The starting design is a nanobody modelled against a DUF1722 domain-containing protein from Streptococcus iniae, resting on a largely helical surface. All structures and binding effects here come from computer prediction, not from laboratory measurement.

Target: MIEKREKLLSEKLWAEYKYEVLSKCPRTYLQIREYLKNDFVEVAQVQFLISKAQELEENPFYVINASEHMWGYFKKVATNDEKEAFFALLEAYKKKEVNKQHIIQAFQKLLGKYPNAYLQNSSLLKISNDSLYQNLN

Starting nanobody: QVQLQESGGGLVQAGGSLRLSCAASGTNFRIEYMGWYRQAPGKERELVAGIDSDGGTGYADSVKSRFTISRDNAKNTVYLQMNSLKPEDTAVYYCAALIKSGSRKLYWGQGTQVTVSS

The predicted pose of the binder on its target:
Amino acid sequence: MIEKREKLLSEKLWAEYKYEVLSKCPRTYLQIREYLKNDFVEVAQVQFLISKAQELEENPFYVINASEHMWGYFKKVATNDEKEAFFALLEAYKKKEVNKQHIIQAFQKLLGKYPNAYLQNSSLLKISNDSLYQNLN
Amino acid sequence: QVQLQESGGGLVQAGGSLRLSCAASGTNFRIEYMGWYRQAPGKERELVAGIDSDGGTGYADSVKSRFTISRDNAKNTVYLQMNSLKPEDTAVYYCAALIKSGSRKLYWGQGTQVTVSS
Repeated sequence: MIEKREKLLSEKLWAEYKYEVLSKCPRTYLQIREYLKNDFVEVAQVQFLISKAQELEENPFYVINASEHMWGYFKKVATNDEKEAFFALLEAYKKKEVNKQHIIQAFQKLLGKYPNAYLQNSSLLKISNDSLYQNLN
Repeated sequence: QVQLQESGGGLVQAGGSLRLSCAASGTNFRIEYMGWYRQAPGKERELVAGIDSDGGTGYADSVKSRFTISRDNAKNTVYLQMNSLKPEDTAVYYCAALIKSGSRKLYWGQGTQVTVSS
């Protein structure tokens, strides 16, 4: 019973943080996915690995990769204009003309038009004004 | 912001009992799961017992039938009743809670020492 509950909670926690982790460290992303294949897992271990990834400095290549994965949820519903604008935003981010918060805001706008419960619960897309303030300093 | 506060540890003779408490405080939070972990010197931390939001409980084999986890939702407090204590139960005991306050996060208590003498 405790093993089944720990696995359920670990998977719930992971689903919420997976894109944030992917944006920080693809190695840690794969490590958590591999860990969760075990029958016995602990939510504390998943939280520990998430926290380790969160401590890492922003890497633009990882942010772009995570953004492309999340774009997949809009691929069949977004207009061509929305697609062109989104990928132009990723290019602007790559050139340091915009920051990560601009990408997050683009996803929030898309979610307002095309709701998706899984992405709406994603920690990466819930970054607060405090995070935006820190990024602009 | 959520804080966990543990109490109830101490020194007890083998065969004795202790009751640990872990109280959660803060605003606008929902506790989805609370667990007790322990770590003895030179050993890895291990999960001892857990209780979820619907009252489902689980125990490690080493403490099954001797330890009982319970909760008081009105007080946001989880208890670990430890009976028939053995020297092998000597450890620092930590509570942890998976709490949703916007995002979901695991919070840890400070730890409380349990020492079982023969």

Residues are numbered sequentially along each chain, not by an antibody scheme. In the binder's CDR1, Glu32 forms a salt bridge with target Lys12, while Tyr33 hydrogen-bonds to target Glu6 and touches Leu9. CDR2's Asp52 pairs with target Arg5. In CDR3, Leu98 lies against target Leu9 and Val43, Arg104 reaches target Leu13, Glu16 and Tyr17, and Leu106 covers target Val43, Ala44 and Gln47. Framework residues add contacts around target Ile2 and Ala44. Each variant carries swaps in the reference, the best design so far, initially this one.

Is E32D+Y33A likely to harm binding? Yes, severely: no reliable complex is predicted. Aspartate shortens the reach toward target Lys12, and alanine lacks the ring and hydroxyl that meet target Leu9 and Glu6. Either loss could be responsible.

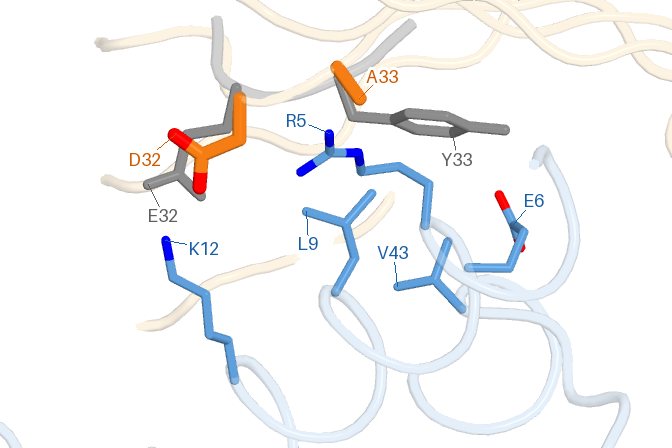
E32D+Y33A laid onto the reference pose near target Glu6, Leu9 and Lys12, with old side chains gray, new ones orange and target residues blue. In every panel, a dashed line is a polar contact in that particular model; some don't hold up in repeat predictions, and the text doesn't count them.

Can R104Y be ordered without fear of losing binding? No, predicted binding falls sharply, with no dependable pose. Arginine packs against target Leu13 and pairs with Glu16, while its backbone hydrogen-bonds to Glu16 and Tyr17. A rigid aromatic ring may fit poorly where the backbone approaches so closely.

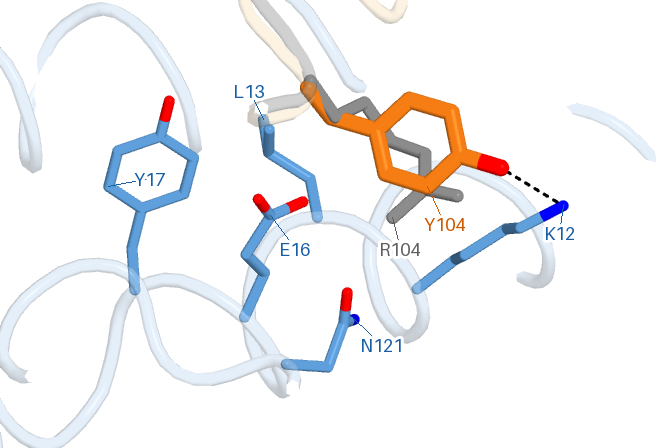
R104Y near target Leu13, Glu16 and Tyr17.

Is R104T worse at binding than the reference? No, it is predicted to be better, and becomes the reference. Threonine keeps the backbone bonds and the packing on target Leu13, and replaces the Glu16 salt bridge with a hydrogen bond. It also removes a positive charge near target Lys12, which may help outweigh small losses elsewhere, including binder Ser103's bond to Glu16.

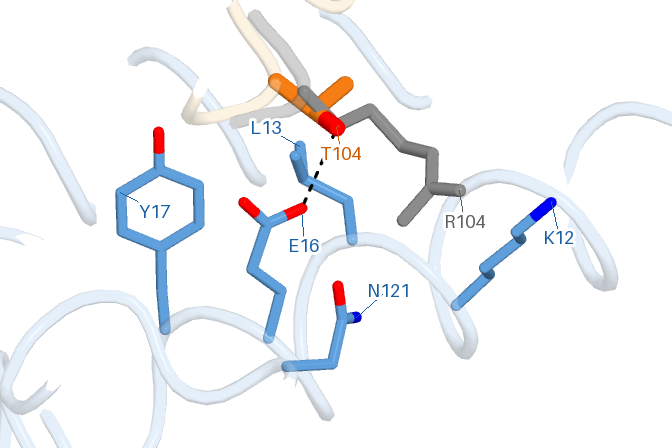
R104T near target Lys12, Leu13, Glu16 and Tyr17.

How does G102V alter recognition of the target? Predicted recognition is essentially unchanged, so glycine stays. Both residues bond to target Lys126 through the backbone, which may explain the tolerance. A new hydrogen bond from binder Ser103 to target Tyr17 brings no clear benefit.

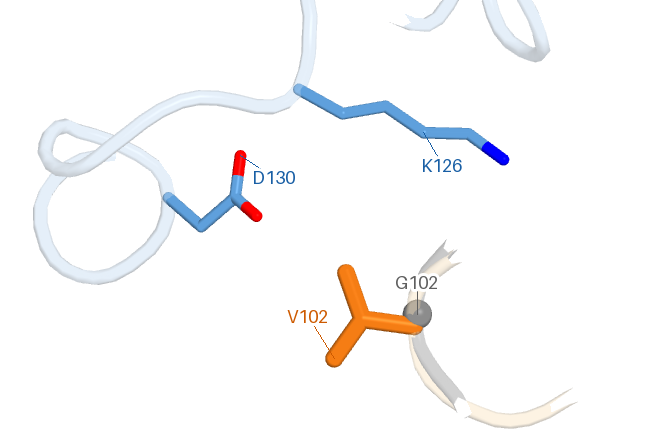
G102V near target Lys126 and Asp130.

Does Y33I leave the nanobody binding more or less tightly than the reference? Less tightly, by prediction. Isoleucine still packs against target Leu9 and also reaches Ile2, but cannot hydrogen-bond to Glu6. Extra hydrophobic contact apparently does not replace that polar link.

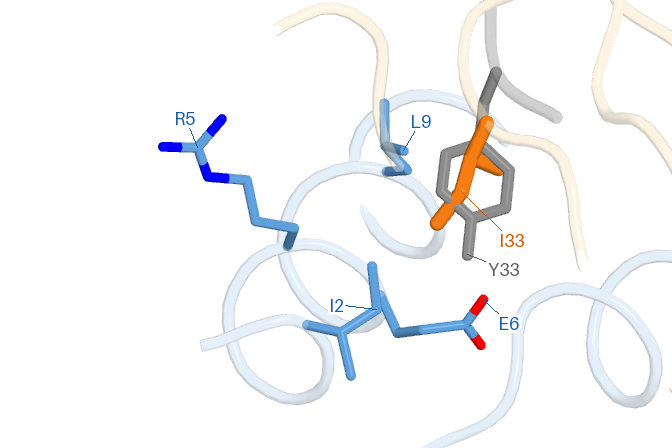
Y33I near target Ile2, Glu6 and Leu9.

Is G58I likely to damage binding? Yes, greatly, and the model finds no convincing pose. This CDR2 glycine only grazes target Ile2. A branched side chain may crowd the start of the target helix or strain the binder's backbone.

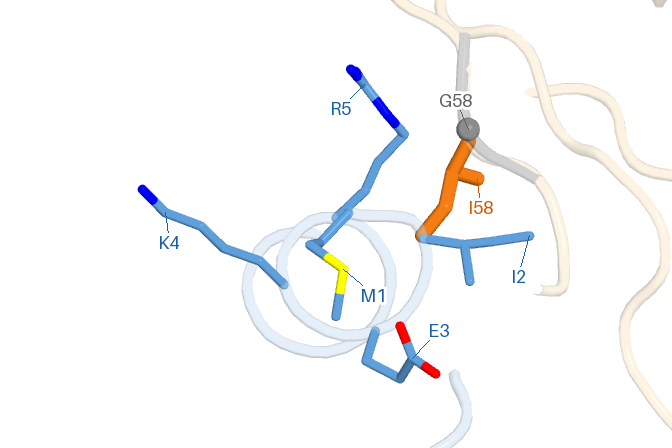
G58I laid onto the reference pose near target Met1, Ile2 and Arg5.

Is Y33F+Y59R safe to order? No, binding is expected to drop steeply. Phenylalanine packs against target Leu9 and Val43 but lacks the hydroxyl that bonds to Glu6, although binder Tyr37 now bonds there. Position 59 merely brushes target Ile2 either way. The missing hydroxyl is a plausible cause, but the swaps are not separated.

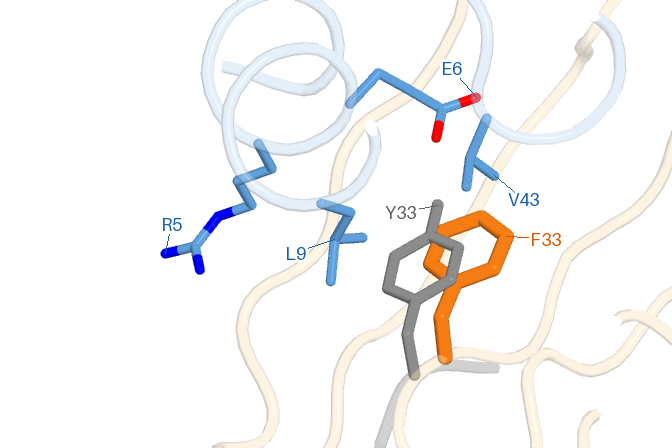
Y33F near target Glu6, Leu9 and Val43.

Does Y33H+L98Y bind worse than the reference? Yes, far worse in the prediction, which yields no trustworthy complex. Histidine may be too short to reach target Glu6, while tyrosine puts a large ring where leucine meets target Val43. Either or both could disturb the fit.

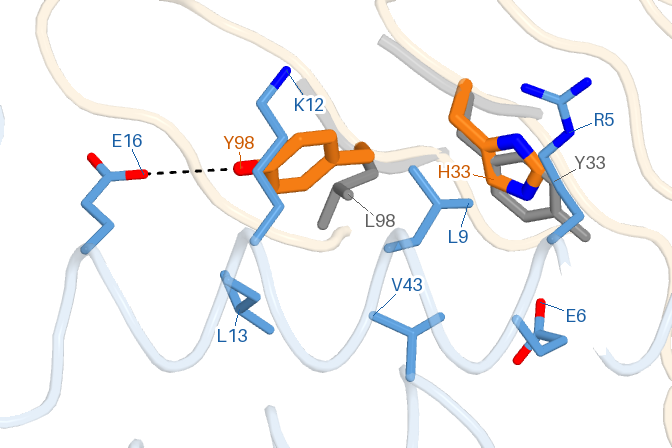
Y33H+L98Y near target Glu6, Leu9 and Val43.

What does Y33R+Y59D do to recognition? Predicted recognition improves greatly, and both swaps join Thr104 in the reference. Arginine turns the hydrogen bond with target Glu6 into a salt bridge, while its long stem still lies against Leu9. Asp59 hardly touches target Ile2, and binder Asp54 gains a salt bridge to target Arg5. Arg33 offers the more direct explanation, though the gain belongs to the pair.

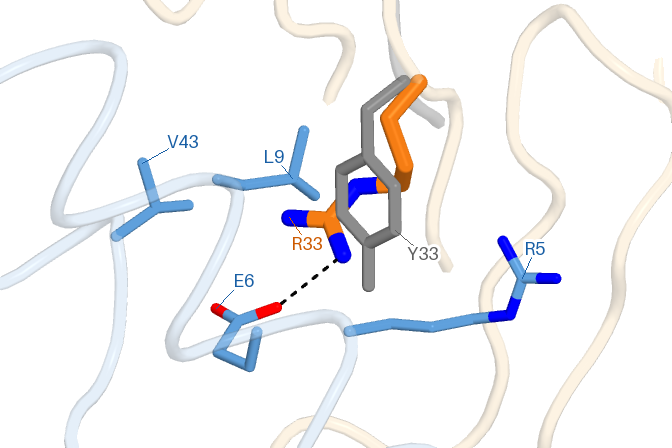
Y33R near target Arg5, Glu6 and Leu9.

Is binding stronger or weaker with R33E? Much weaker, the model predicts. Glutamate keeps the contact with target Leu9 but pairs with Arg5 instead of Glu6, and binder Asp54 loses its own bridge to Arg5. This single swap suggests that position 33 needs to complement Glu6, and that not just any salt bridge will do.

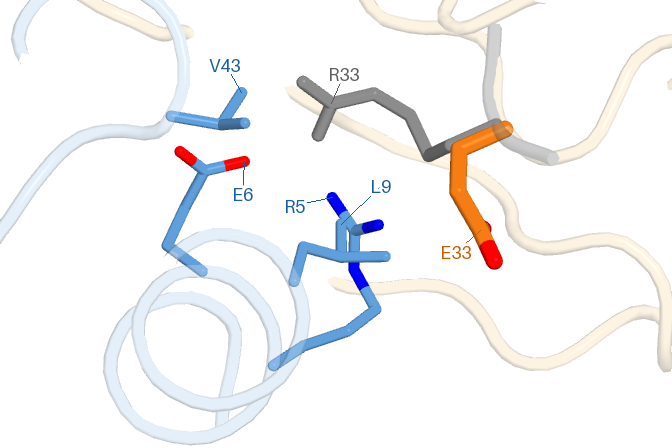
R33E near target Arg5, Glu6 and Leu9.

Is G50T likely to be harmful? No, it is predicted to be about neutral, and is not carried forward. Threonine packs against target Ile2, which glycine scarcely reaches. There seems to be room for a small side chain, but this packing alone adds little.

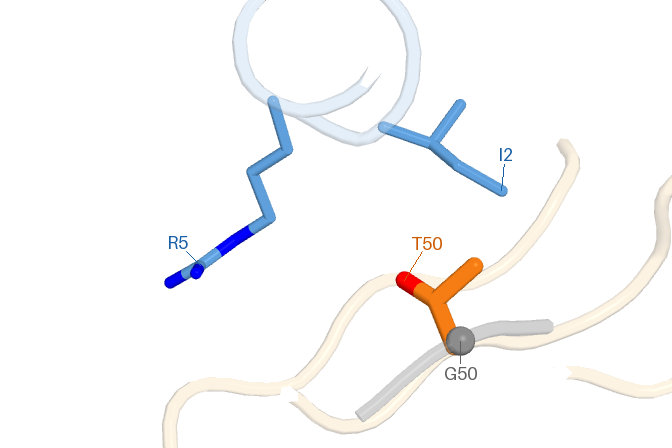
G50T near target Ile2 and Arg5.

Can L106P be ordered without worry? No, expected binding drops heavily and the pose becomes uncertain. Leucine lies against target Ala44 and Gln47. Proline shortens that reach, restricts the backbone and removes its amide hydrogen, any of which could unsettle this end of CDR3.

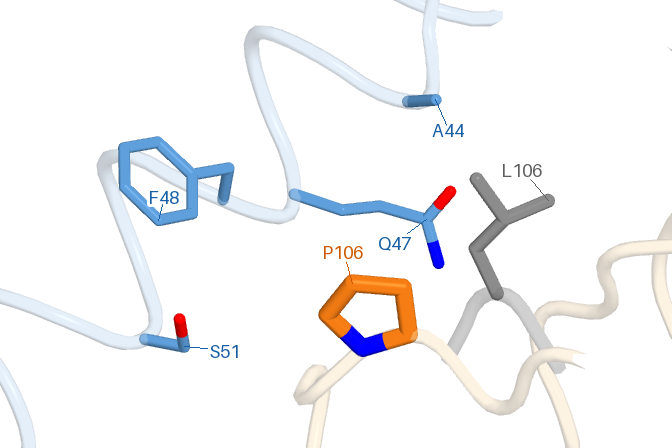
L106P near target Ala44 and Gln47.

Is L98F+L106I a poorer binder than the reference? Yes, it is predicted to be far poorer, with no credible pose. The leucines contact target Val43, Ala44 and Gln47. Both replacements remain hydrophobic, so shape may be the problem: phenylalanine is bulkier, and isoleucine branches closer to the backbone. Neither can be blamed alone.

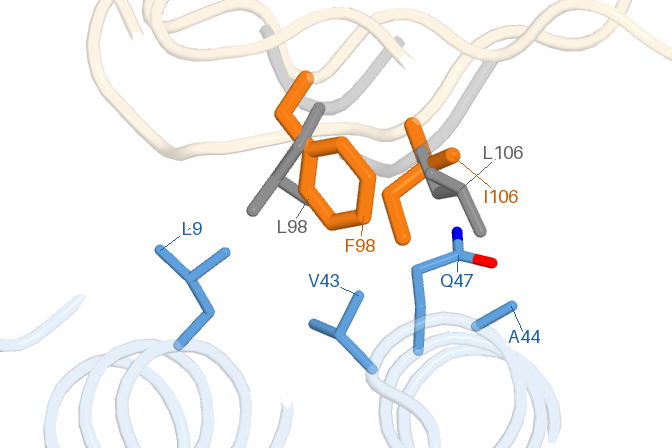
L98F+L106I near target Leu9, Val43, Ala44 and Gln47.

How does D52Y+D59R change recognition? The computed result is about the same, so the reference stands. Tyr52 gives up the salt bridge to target Arg5 but still packs there, reaches Leu9 and hydrogen-bonds to Glu6, perhaps an even trade. Position 59 remains at the fringe of target Ile2 with either charge.

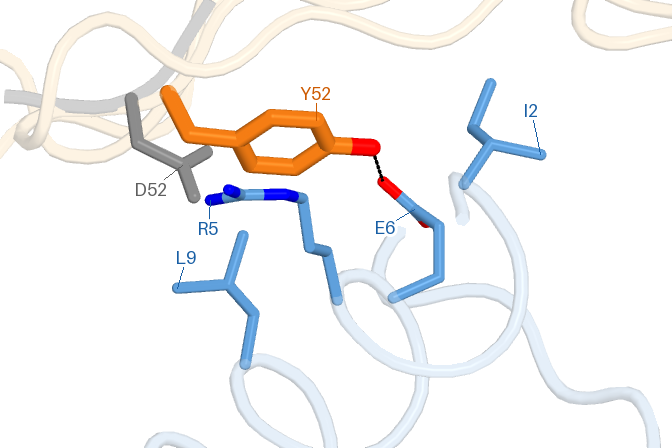
D52Y near target Arg5, Glu6 and Leu9.

Compared with the reference, does T104D tighten or loosen the hold on the target? It is predicted to loosen it greatly, leaving no reliable pose. Aspartate would place a negative charge beside target Glu16, threonine's hydrogen-bond partner, and lacks a methyl group to set against Leu13. Both changes could count against it.

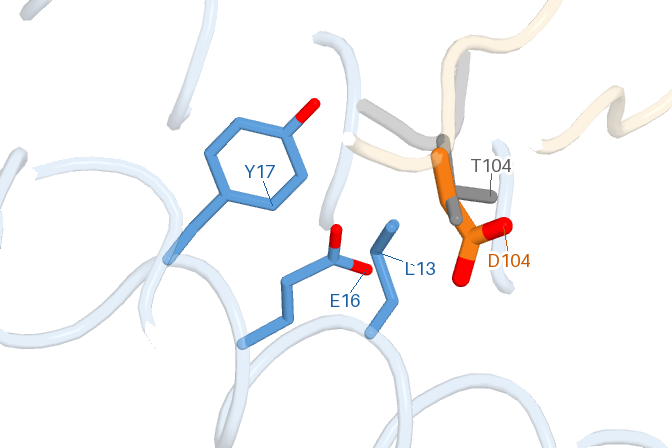
T104D near target Leu13, Glu16 and Tyr17.

Is G102S+T104M likely to hurt binding? Yes, a loss is predicted. Ser102 keeps the backbone bond to target Lys126. Met104 keeps its backbone bonds and packs against target Lys12 and Leu13, but loses the side-chain bond to Glu16. Binder Asp54's bridge to target Arg5 also disappears. Since position 102 tolerates valine, methionine is the likelier cause, though it is not tested alone.

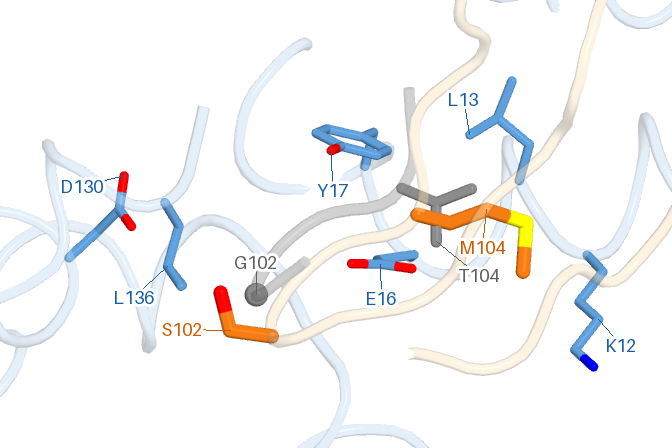
G102S+T104M near target Lys12, Leu13, Glu16 and Tyr17.

Is T104N a safe order? No, modelled binding falls sharply, without a dependable complex. Asparagine is uncharged and could in principle bond to target Glu16, so repulsion cannot explain every loss here. Threonine's compact pairing of a hydroxyl with a methyl group may particularly suit Glu16 and Leu13.

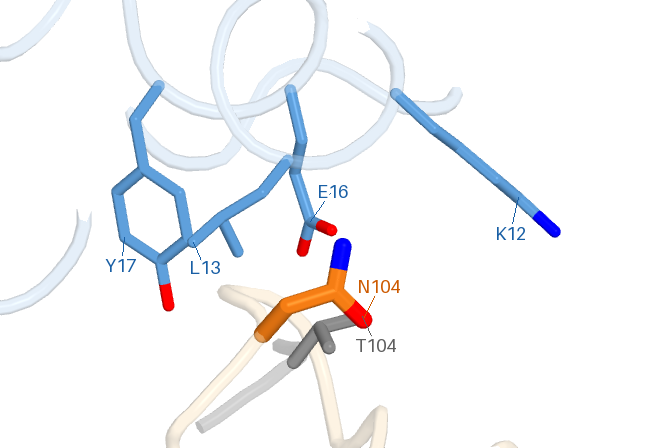
T104N laid onto the reference pose near target Leu13, Glu16 and Tyr17.

Does G50D bind worse than the reference? No, it is predicted to bind better, and is kept. Where glycine barely reaches the target, aspartate packs against Ile2 and Arg5 and forms a salt bridge with Arg5. As threonine's packing makes little difference, the charge pairing probably supplies the gain, despite the nearby negative charge of target Glu6 and the loss of binder Asp54's bridge to Arg5.

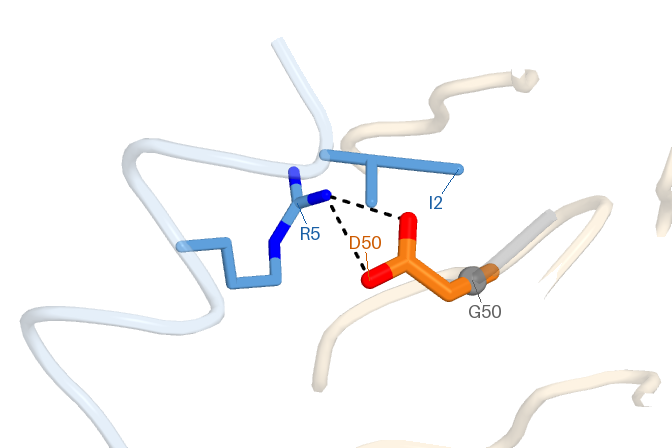
G50D near target Ile2 and Arg5.

The best design overall carries Y33R+G50D+Y59D+R104T. It is predicted to bind far better than the start, with a confidently modelled interface.

Final nanobody: QVQLQESGGGLVQAGGSLRLSCAASGTNFRIERMGWYRQAPGKERELVADIDSDGGTGDADSVKSRFTISRDNAKNTVYLQMNSLKPEDTAVYYCAALIKSGSTKLYWGQGTQVTVSS

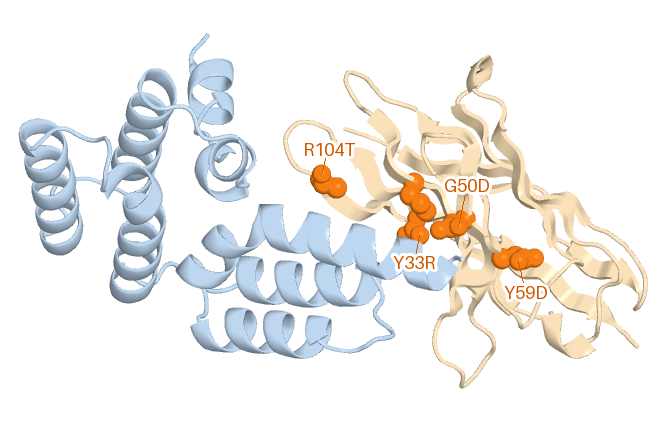
The final complex, with the target pale blue, the binder pale orange and side chains that differ from the start as orange spheres.

The predictions favor a binder that matches the charges along the target's first helix. Arginine at binder position 33 pairs with Glu6 while covering Leu9, aspartates at 50 and 52 meet Arg5, and glutamate at 32 meets Lys12. In CDR3, they favor threonine at 104, with its backbone bonded to target Glu16 and Tyr17, and leucines at 98 and 106 against target Val43, Ala44 and Gln47. Binder positions 52, 59 and 102 appear more forgiving, although the evidence for 52 and 59 comes from paired swaps.

The predictions argue against an acidic or purely hydrophobic residue at binder position 33, isoleucine in place of Gly58, proline at 106, and tyrosine, aspartate or asparagine at 104. Larger rings at 98 are also suspect, though tested only in combination. On this surface, well-placed polar partners and a close fit appear to matter more than added hydrophobic bulk.